Target, imidazole glycerol phosphate synthase subunit hisH from Cyanidium caldarium: MKNIGIINCGMGNLHSVSNAISNIGFNPVIINASKDLVSFACSALVLPGVGSFDLAIDRLEKKNLIEPVKLWIQEDRPFVGICLGLQLLFEGSDEGSKPGLKIFNGYVSQFKHSLVKKVPHMGWNKLYFNRFNTIDNLVPHYFHYDLQPWAYFVHSYYIEPKDCYTFNTTSLTFYGKQKIVSSISYNNILATQFHPEKSGLFGLFILKRFLSSY

Starting binder, a nanobody: EVQLVESGGGLVQAGGSLRLFCAASGFTFSSHFMAWLRQAPGKRREWVAMINTGGETDYADSVKDRFTISRDNAKNTVSLQMNSLKPEDTAIYFCAAEIWFTGSYFYTDYWGQGTQVTVSS

Predicted structure:
């Protein structure tokens, strides 16, 4: 049974992510320090989170996890970012003043009330996929059932990439008049603005398909 | 400004062939996957073929094995070779940049004004 490291940035409910990882046949382990990555011999790393961009960065710094996470990604080891964990991969956020992990070019922007009626974007919403850069072959299976894939969102900020050819946009979502990049991939990175751990069978299949490929 | 200009449409007998072309400008063509859509009179616009940046292709079941999409990144063009044409292929054909699916619905960022293809029996 492979160990999947779940980074504890001190924010959000790690139980939901841990339960999802267990349900799909992997062993979730909580990462509080870089030594935990070695001790548990993790095969993949998950960066979850909700809430404040700056607070998450501060807590990763205090745990000395900034550089180990960057190194993990630089070594092209399997990585999943969820919600805030997607946003932290970028240069920074309108939410705060601290730099992100700067894995990708672009910024995290606040929703504009001229384009959406309610902030945060909270609840179930549709995902749009292209047929090439889907998260896995499992999404085409859902298409054959003529089902619209839905996922659970809860966020007040969204990514604005500066350079889309540095990663693949794997899904889009529309909230009011705002087009949102709802998932991306690059090498062995999968990152979603939605919460696959809270998105039912679809969310579990995405995680299982990605984590089983390594 | 993004522009997609289709050409090559016309009248053709059933069983015949036709090749459509799309000239693209106003964006970094090599970084976008491209598609052909069509719309018959009184019907919804439907997806026909798509090609990614690396040249991989996919097709709607109704045209699979009869149509071939290709791209030329040096010339910023996309083409659609249509063989074994049937009267039900009669439609306005549109070139599109980026296509995204949710169930049977799709979204595109940009699409052209289209070129008419008419297949007579």
């Amino acid at each position: 049974m492979k160990n999947i490291g779940i980074i504890n940035c001190g924010m959000g409910n790690l139980h939901s992510v841990s339960n999802a990882i267990s349900n799909i046949g992997f062993n979730p382990v909580i990462i509080n320090a870089s030594k935990d990555l070695v001790s548990f011999a993790c095969s993949a790393l998950v960066l979850p989170g909700v809430g404040s961009f700056d607070l998450a960065i501060d807590r990763l710094e205090k745990k000395n996890l900034i550089e180990p996470v960057k190194l993990w990604i630089q070594e092209d080891r399997p990585f999943v970012g969820i919600c805030l964990g997607l946003q932290l991969l970028f240069e920074g956020s309108d939410e705060g003043s601290k730099p992100g992990l700067k894995i990708f070019n672009g910024y995290v922007s606040q929703f504009k009330h001229s384009l959406v009626k309610k902030v945060p974007h909270m609840g179930w919403n549709k995902l749009y996929f292209n047929r090439f850069n889907t998260i896995d072959n499992l999404v085409p299976h859902y298409f054959h059932y003529d089902l619209q894939p839905w996922a659970y969102f809860v966020h007040s900020y969204y990514i604005e990439p500066k350079d889309c050819y540095t990663f693949n946009t794997t899904s889009l979502t529309f909230y009011g008049k705002q087009k949102i990049v709802s998932s991306i991939s690059y090498n062995n990175i999968l990152a979603t603005q939605f919460h696959p751990e809270k998105s039912g069978l679809f969310g579990l299949f995405i995680l299982k398909r990605f984590l089983s490929s390594y | 400004e993004v522009q997609l200009v289709e050409s090559g449409g016309g009248l053709v007998q059933a069983g015949g062939s036709l090749r459509l072309f799309c000239a693209a400008s106003g964006f970094t063509f090599s970084s976008h996957f491209m598609a052909w859509l069509r719309q018959a009179p009184g019907k919804r616009r439907e997806w026909v073929a798509m090609i990614n940046t690396g040249g991989e292709t996919d097709y709607a079941d109704s045209v699979k094995d009869r149509f071939t999409i290709s791209r030329d990144n040096a010339k910023n063009t996309v083409s659609l070779q249509m063989n074994s044409l049937k009267p039900e292929d009669t439609a306005i054909y549109f070139c599109a940049a980026e296509i995204w699916f949710t169930g049977s619905y799709f979204y595109t960022d940009y699409w052209g004004q289209g070129t008419q293809v008419t297949v007579s029996s």

The site centres on the target's strand and loop running from Leu127 to Phe132. In the binder's CDR3, Trp100 lies against target Tyr128, Phe129, Asn130 and Thr169 through Leu172, while Phe101 and Thr102 hydrogen-bond to the strand's backbone. The binder's CDR2 covers target Arg131 and Phe132.

Numbering is sequential along each chain, not by an antibody scheme, and every residue named below 122 is the binder's. All structures and outcomes here come from computation rather than measurement. The starting design is the first running best.

Problem. If Ser31Phe/Asn52Leu/Thr57Asn were adopted, would it be worth keeping?

Solution. No, predicted binding declines sharply. In the running best, Asn52 of CDR2 rests against target Phe132, Thr57 grazes the same ring, and Ser31 of CDR1 has no steady partner. The mutant cannot be placed reliably on the target, so its contacts cannot show which replacement is responsible.

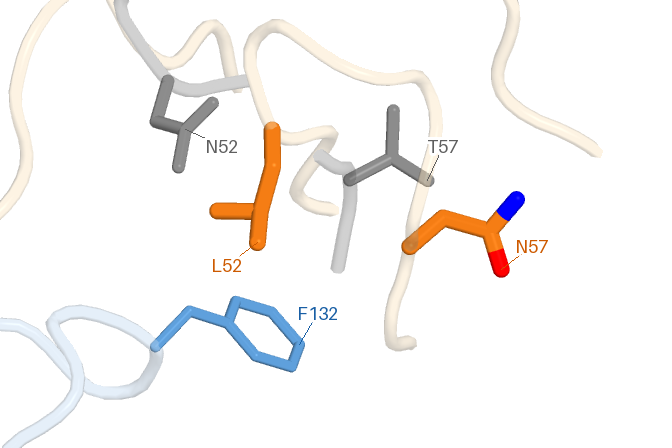
Asn52Leu and Thr57Asn are shown with old side chains in gray, new ones in orange and target Phe132 in blue. These views use one predicted model apiece and draw its polar contacts as dashes; the description keeps to bonds found in a majority of the models.

Problem. Claim: Ile99Val/Ser104Asn is a better binder than the running best. Agree or disagree?

Solution. Disagree; it is predicted to bind slightly worse. Both replacements are in CDR3. Valine, one carbon smaller than isoleucine, keeps the faint contact with target Phe129 and Asn130. Residue 104 trades a light touch on target Asp146 for one on Tyr145. These marginal changes do not explain the dip.

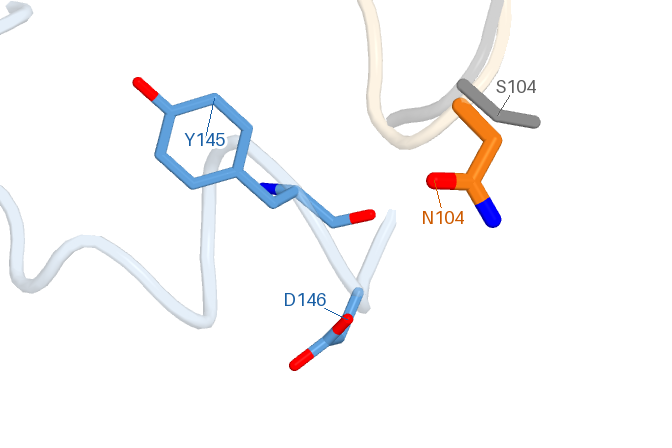
Ser104Asn appears with target Tyr145 and Asp146.

Problem. Would Glu56Tyr/Ile99Val/Tyr105Glu bind any differently from the running best?

Solution. No, essentially no differently in the prediction. In CDR3, Tyr105 only brushes target Gln148, whereas Glu105 hydrogen-bonds to it and forms a salt bridge with target Lys126. Binder Ser31 also settles against target Tyr165. However, residue 56 in CDR2 loosens its contact with target Phe132, and residue 99 loses touch with target Phe129. Gains and losses may cancel, or each may matter little.

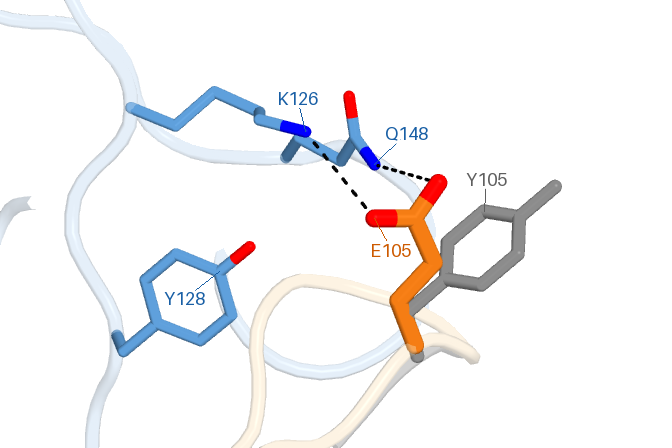
Tyr105Glu is drawn with target Lys126, Tyr128 and Gln148.

Problem. Say whether Phe33Asn/Met50Tyr/Glu56Tyr/Phe101Ile raises binding.

Solution. It doesn't; it greatly lowers predicted binding. Beforehand, Phe33 in CDR1 meets target Asn130, Met50 in CDR2 meets target Arg131 and Phe132, and Glu56 also meets Phe132. Phe101 lies against target Arg131 and Phe143. The mutant has no trustworthy bound structure. Removing two aromatic rings while enlarging CDR2 plausibly spoils the fit, but no single replacement can be blamed.

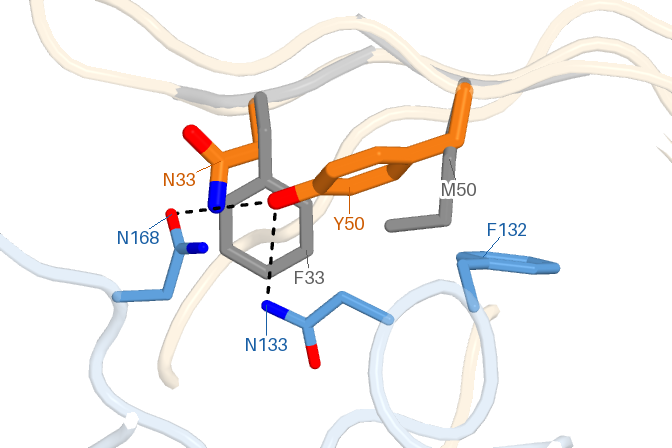
Met50Tyr and Phe33Asn appear with target Phe132, Asn133 and Asn168, the old binder overlaid on the new pose.

Problem. Tell me plainly whether Glu56Tyr/Ile99Val/Ser104Lys/Tyr105Glu helps or harms binding.

Solution. It helps predicted binding slightly, and this mutant becomes the running best. Glu105 pairs with target Lys126, while Tyr56 and Val99 make only glancing contacts. Lys104 lies against target Asp146, which serine hardly reaches, and binder Gly103 gains a backbone-to-backbone hydrogen bond with target Leu147. The other three replacements together were neutral earlier, so Ser104Lys appears to supply the gain in this setting. A long, positive side chain beside an aspartate may steady the loop.

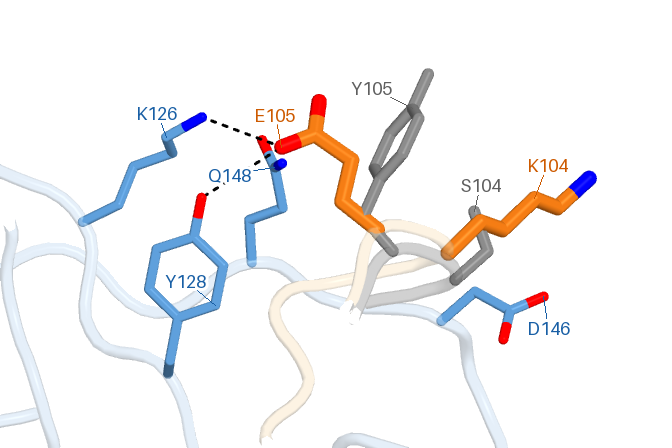
Tyr105Glu and Ser104Lys are shown with target Lys126, Tyr128, Asp146 and Gln148.

Problem. If Glu98Gln/Lys104Ser were adopted, would it be worth keeping?

Solution. No, modelled binding declines. Residue 98 in CDR3 loses its negative charge and its slight contact with target Asn130. Residue 104 lets go of target Asp146, and the bond from Gly103 to target Leu147 disappears. The loop may sit less securely, through either replacement or both.

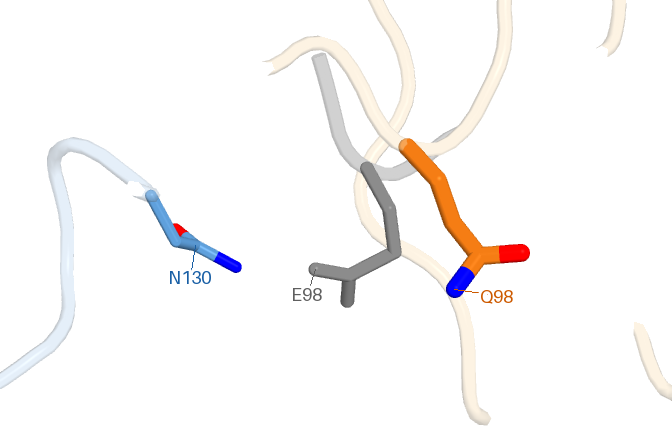
Glu98Gln is shown with target Asn130.

Problem. Claim: Met50Ile/Tyr56Ile/Thr102Tyr/Gly103Met outbinds the running best. Agree or disagree?

Solution. Disagree; the prediction is that it probably binds worse. There are new contacts: Tyr102 reaches target Lys126, Pro149 and Trp150, Met103 meets target Pro149, Ile56 meets target Ile135, and Thr57 hydrogen-bonds to target Asn133. But residues 102 and 103 give up their hydrogen bonds to the target backbone at Leu127 and Leu147. Residues 50 and 58 also leave target Phe132, and Tyr107 leaves target Lys179. The added bulk seems not to repay these losses.

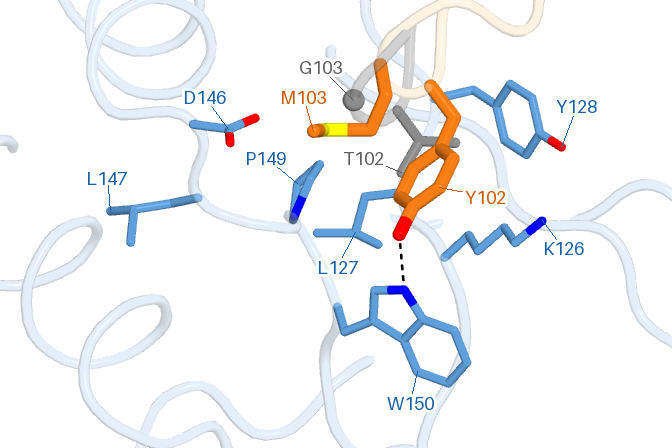
Thr102Tyr and Gly103Met appear with target residues including Leu127, Leu147, Pro149 and Trp150.

Problem. Would Ser31Asp/Tyr56Glu/Ala97Val/Lys104Ser bind any differently from the running best?

Solution. Yes, slightly more strongly as modelled, making it the new running best. Asp31 rests against target Tyr165, where serine had no steady contact, and binder Asp58 gains packing against target Arg131. Positions 56 and 104 return to their starting residues and only skim target Phe132 and Asp146, respectively. Val97, like alanine, has no stable target contact. The credit cannot be divided, but Lys104 is evidently dispensable here.

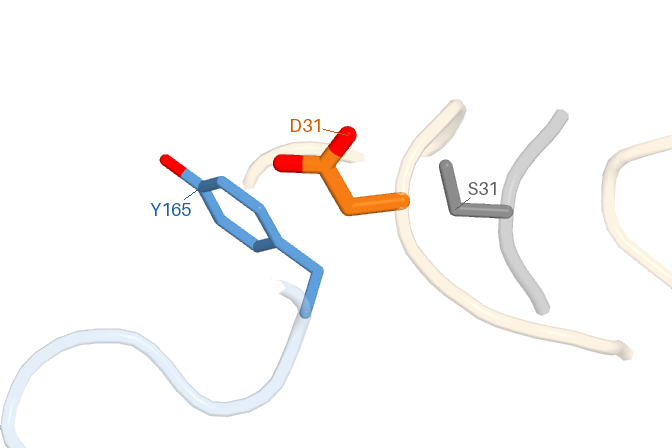
Ser31Asp is drawn with target Tyr165.

Problem. Say whether Phe101Trp raises binding.

Solution. It doesn't; it probably lowers predicted binding. Tryptophan keeps the backbone bond to target Phe129 and the contact with target Arg131, but loses target Phe143. Binder Met50 and Asp58 stop packing against Arg131, and Gly103 loses its bond to target Leu147. The larger ring may fit poorly enough to shift neighbouring parts of the interface.

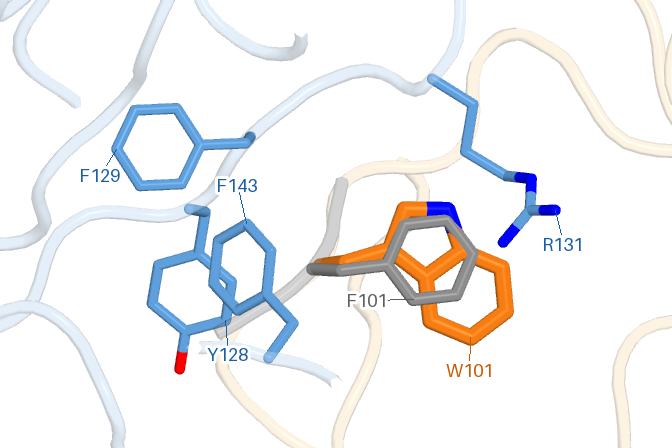
Phe101Trp appears with target Tyr128, Phe129, Arg131 and Phe143.

Problem. Tell me plainly whether Val97Thr helps or harms binding.

Solution. It helps predicted binding, and the mutant becomes the running best. Neither side chain has a steady target contact. Nearby, the backbone of Val99 gains a hydrogen bond to target Asn130, although Asp58 loses packing against target Arg131. Threonine resembles valine in shape but has a hydroxyl in place of one methyl. The benefit is presumably indirect, perhaps through how the base of CDR3 is held.

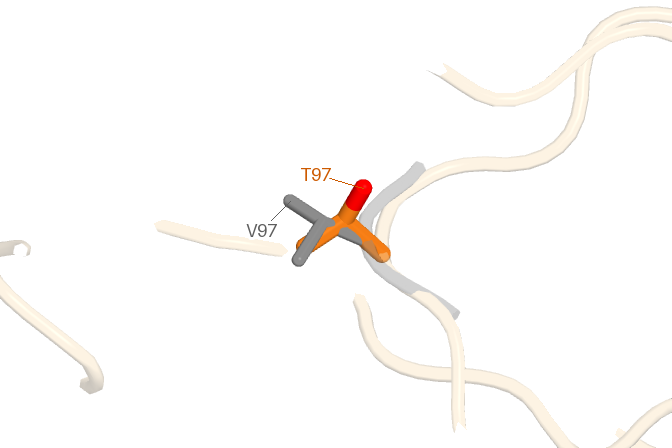
Val97Thr is shown with no target residue near enough to draw.

Problem. If Asp31Ser/Ser104Lys/Glu105Asp were adopted, would it be worth keeping?

Solution. Not especially; computed binding barely changes, and the running best stays. Residue 31 eases away from target Tyr165, and Lys104, like serine, finds no steady partner. The shorter Asp105 loses the salt bridge to target Lys126 and merely grazes target Gln148. This suggests that neither the Tyr165 contact nor that salt bridge contributes much.

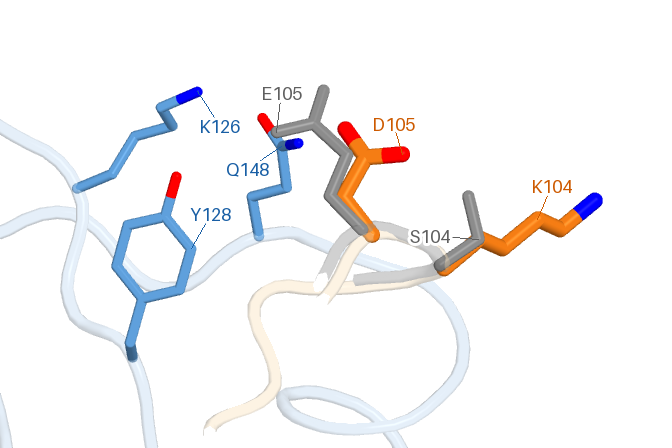
Glu105Asp and Ser104Lys are drawn with target Lys126, Tyr128 and Gln148.

Problem. Claim: Ser104Asp is a better binder than the running best. Agree or disagree?

Solution. Disagree; it is predicted to be about equal. Neither residue holds on to the target, which may be why the added charge is tolerated. Binder Phe33 loses contact with target Asn133 at no evident cost.

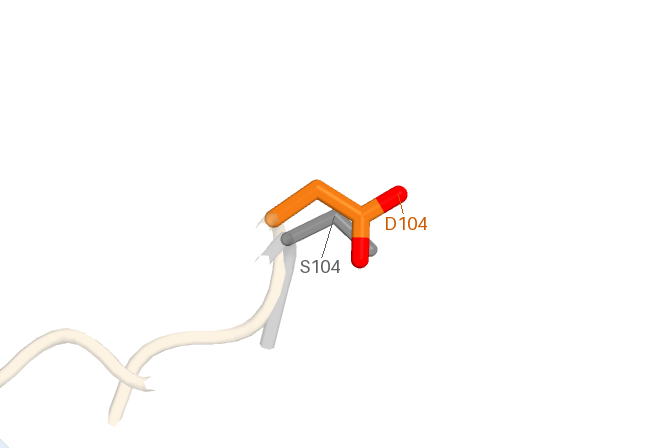
Ser104Asp is shown with no target residue in drawing range.

Problem. Would Ser104Lys alone bind any differently from the running best?

Solution. No, essentially no differently as modelled. Lysine reaches target Asp146 where serine has no steady contact, yet brings no gain. Its earlier small benefit apparently depends on the surrounding sequence. This also hints that Glu98Gln contributes to the decline of Glu98Gln/Lys104Ser, although it is untested alone.

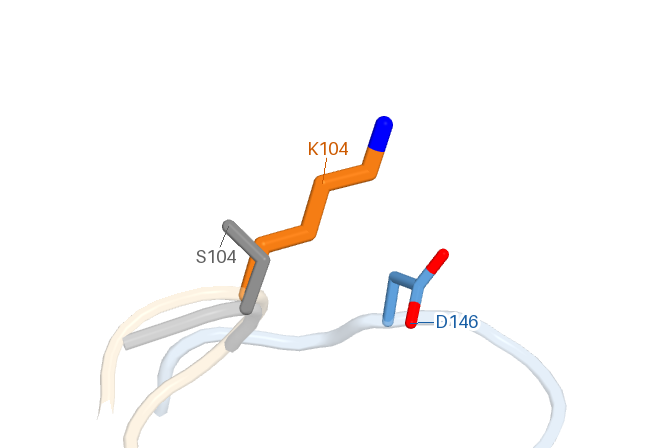
Ser104Lys appears with target Asp146.

Problem. Say whether Ser104Asp/Glu105Asp raises binding.

Solution. It doesn't; predicted binding is flat. Neither aspartate keeps a target contact, and the salt bridge to target Lys126 is gone. Since Ser104Asp alone is neutral, shortening Glu105 seems to cost little. Surface salt bridges often add little because water competes for both charges.

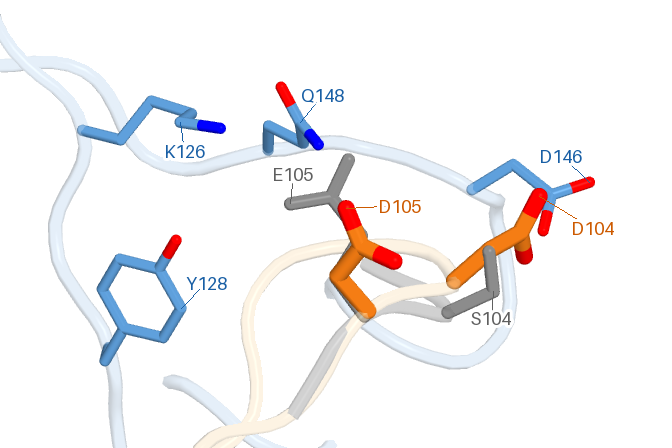
Glu105Asp and Ser104Asp are shown with target Lys126, Tyr128, Asp146 and Gln148.

The overall best carries Ser31Asp/Ala97Thr/Ile99Val/Tyr105Glu relative to the start. It is predicted to bind far better than the starting design, with moderate confidence in the modelled interface.

Its sequence: EVQLVESGGGLVQAGGSLRLFCAASGFTFSDHFMAWLRQAPGKRREWVAMINTGGETDYADSVKDRFTISRDNAKNTVSLQMNSLKPEDTAIYFCATEVWFTGSEFYTDYWGQGTQVTVSS

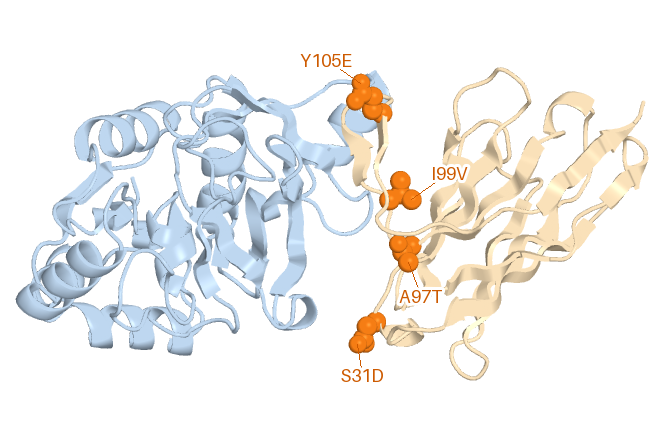
The final complex shows the target in pale blue and the binder in pale orange, with side chains that differ from the start as orange spheres.

For this target, the predictions favor an aromatic CDR3 that hydrogen-bonds to the target's backbone. Trp100 spreads across the target strands, Phe101 meets target Arg131 and Phe143, and Tyr107 lies on target Tyr128, Phe174 and Lys179. The small Thr102 and Gly103 bond to target Leu127 and Leu147. Phe33, Trp47, Met50 and Asn52 cover the target loop around Arg131 and Phe132, while the acidic Asp58 and Asp109 pair with target Arg131 and Lys179. Several of these residues are never replaced, so their roles rest on modelled contacts alone.

The clearest single predicted gain is threonine over valine at 97, away from direct contact. Position 104 accepts serine, lysine or aspartate in the final setting, 105 accepts either acid, and 31 appears to accept serine or aspartate. The predictions lean against tryptophan at 101 and against combinations that enlarge 102 and 103 or neutralize Glu98. They weigh most heavily against the combinations that disturb Asn52, or Phe33, Met50 and Phe101 together.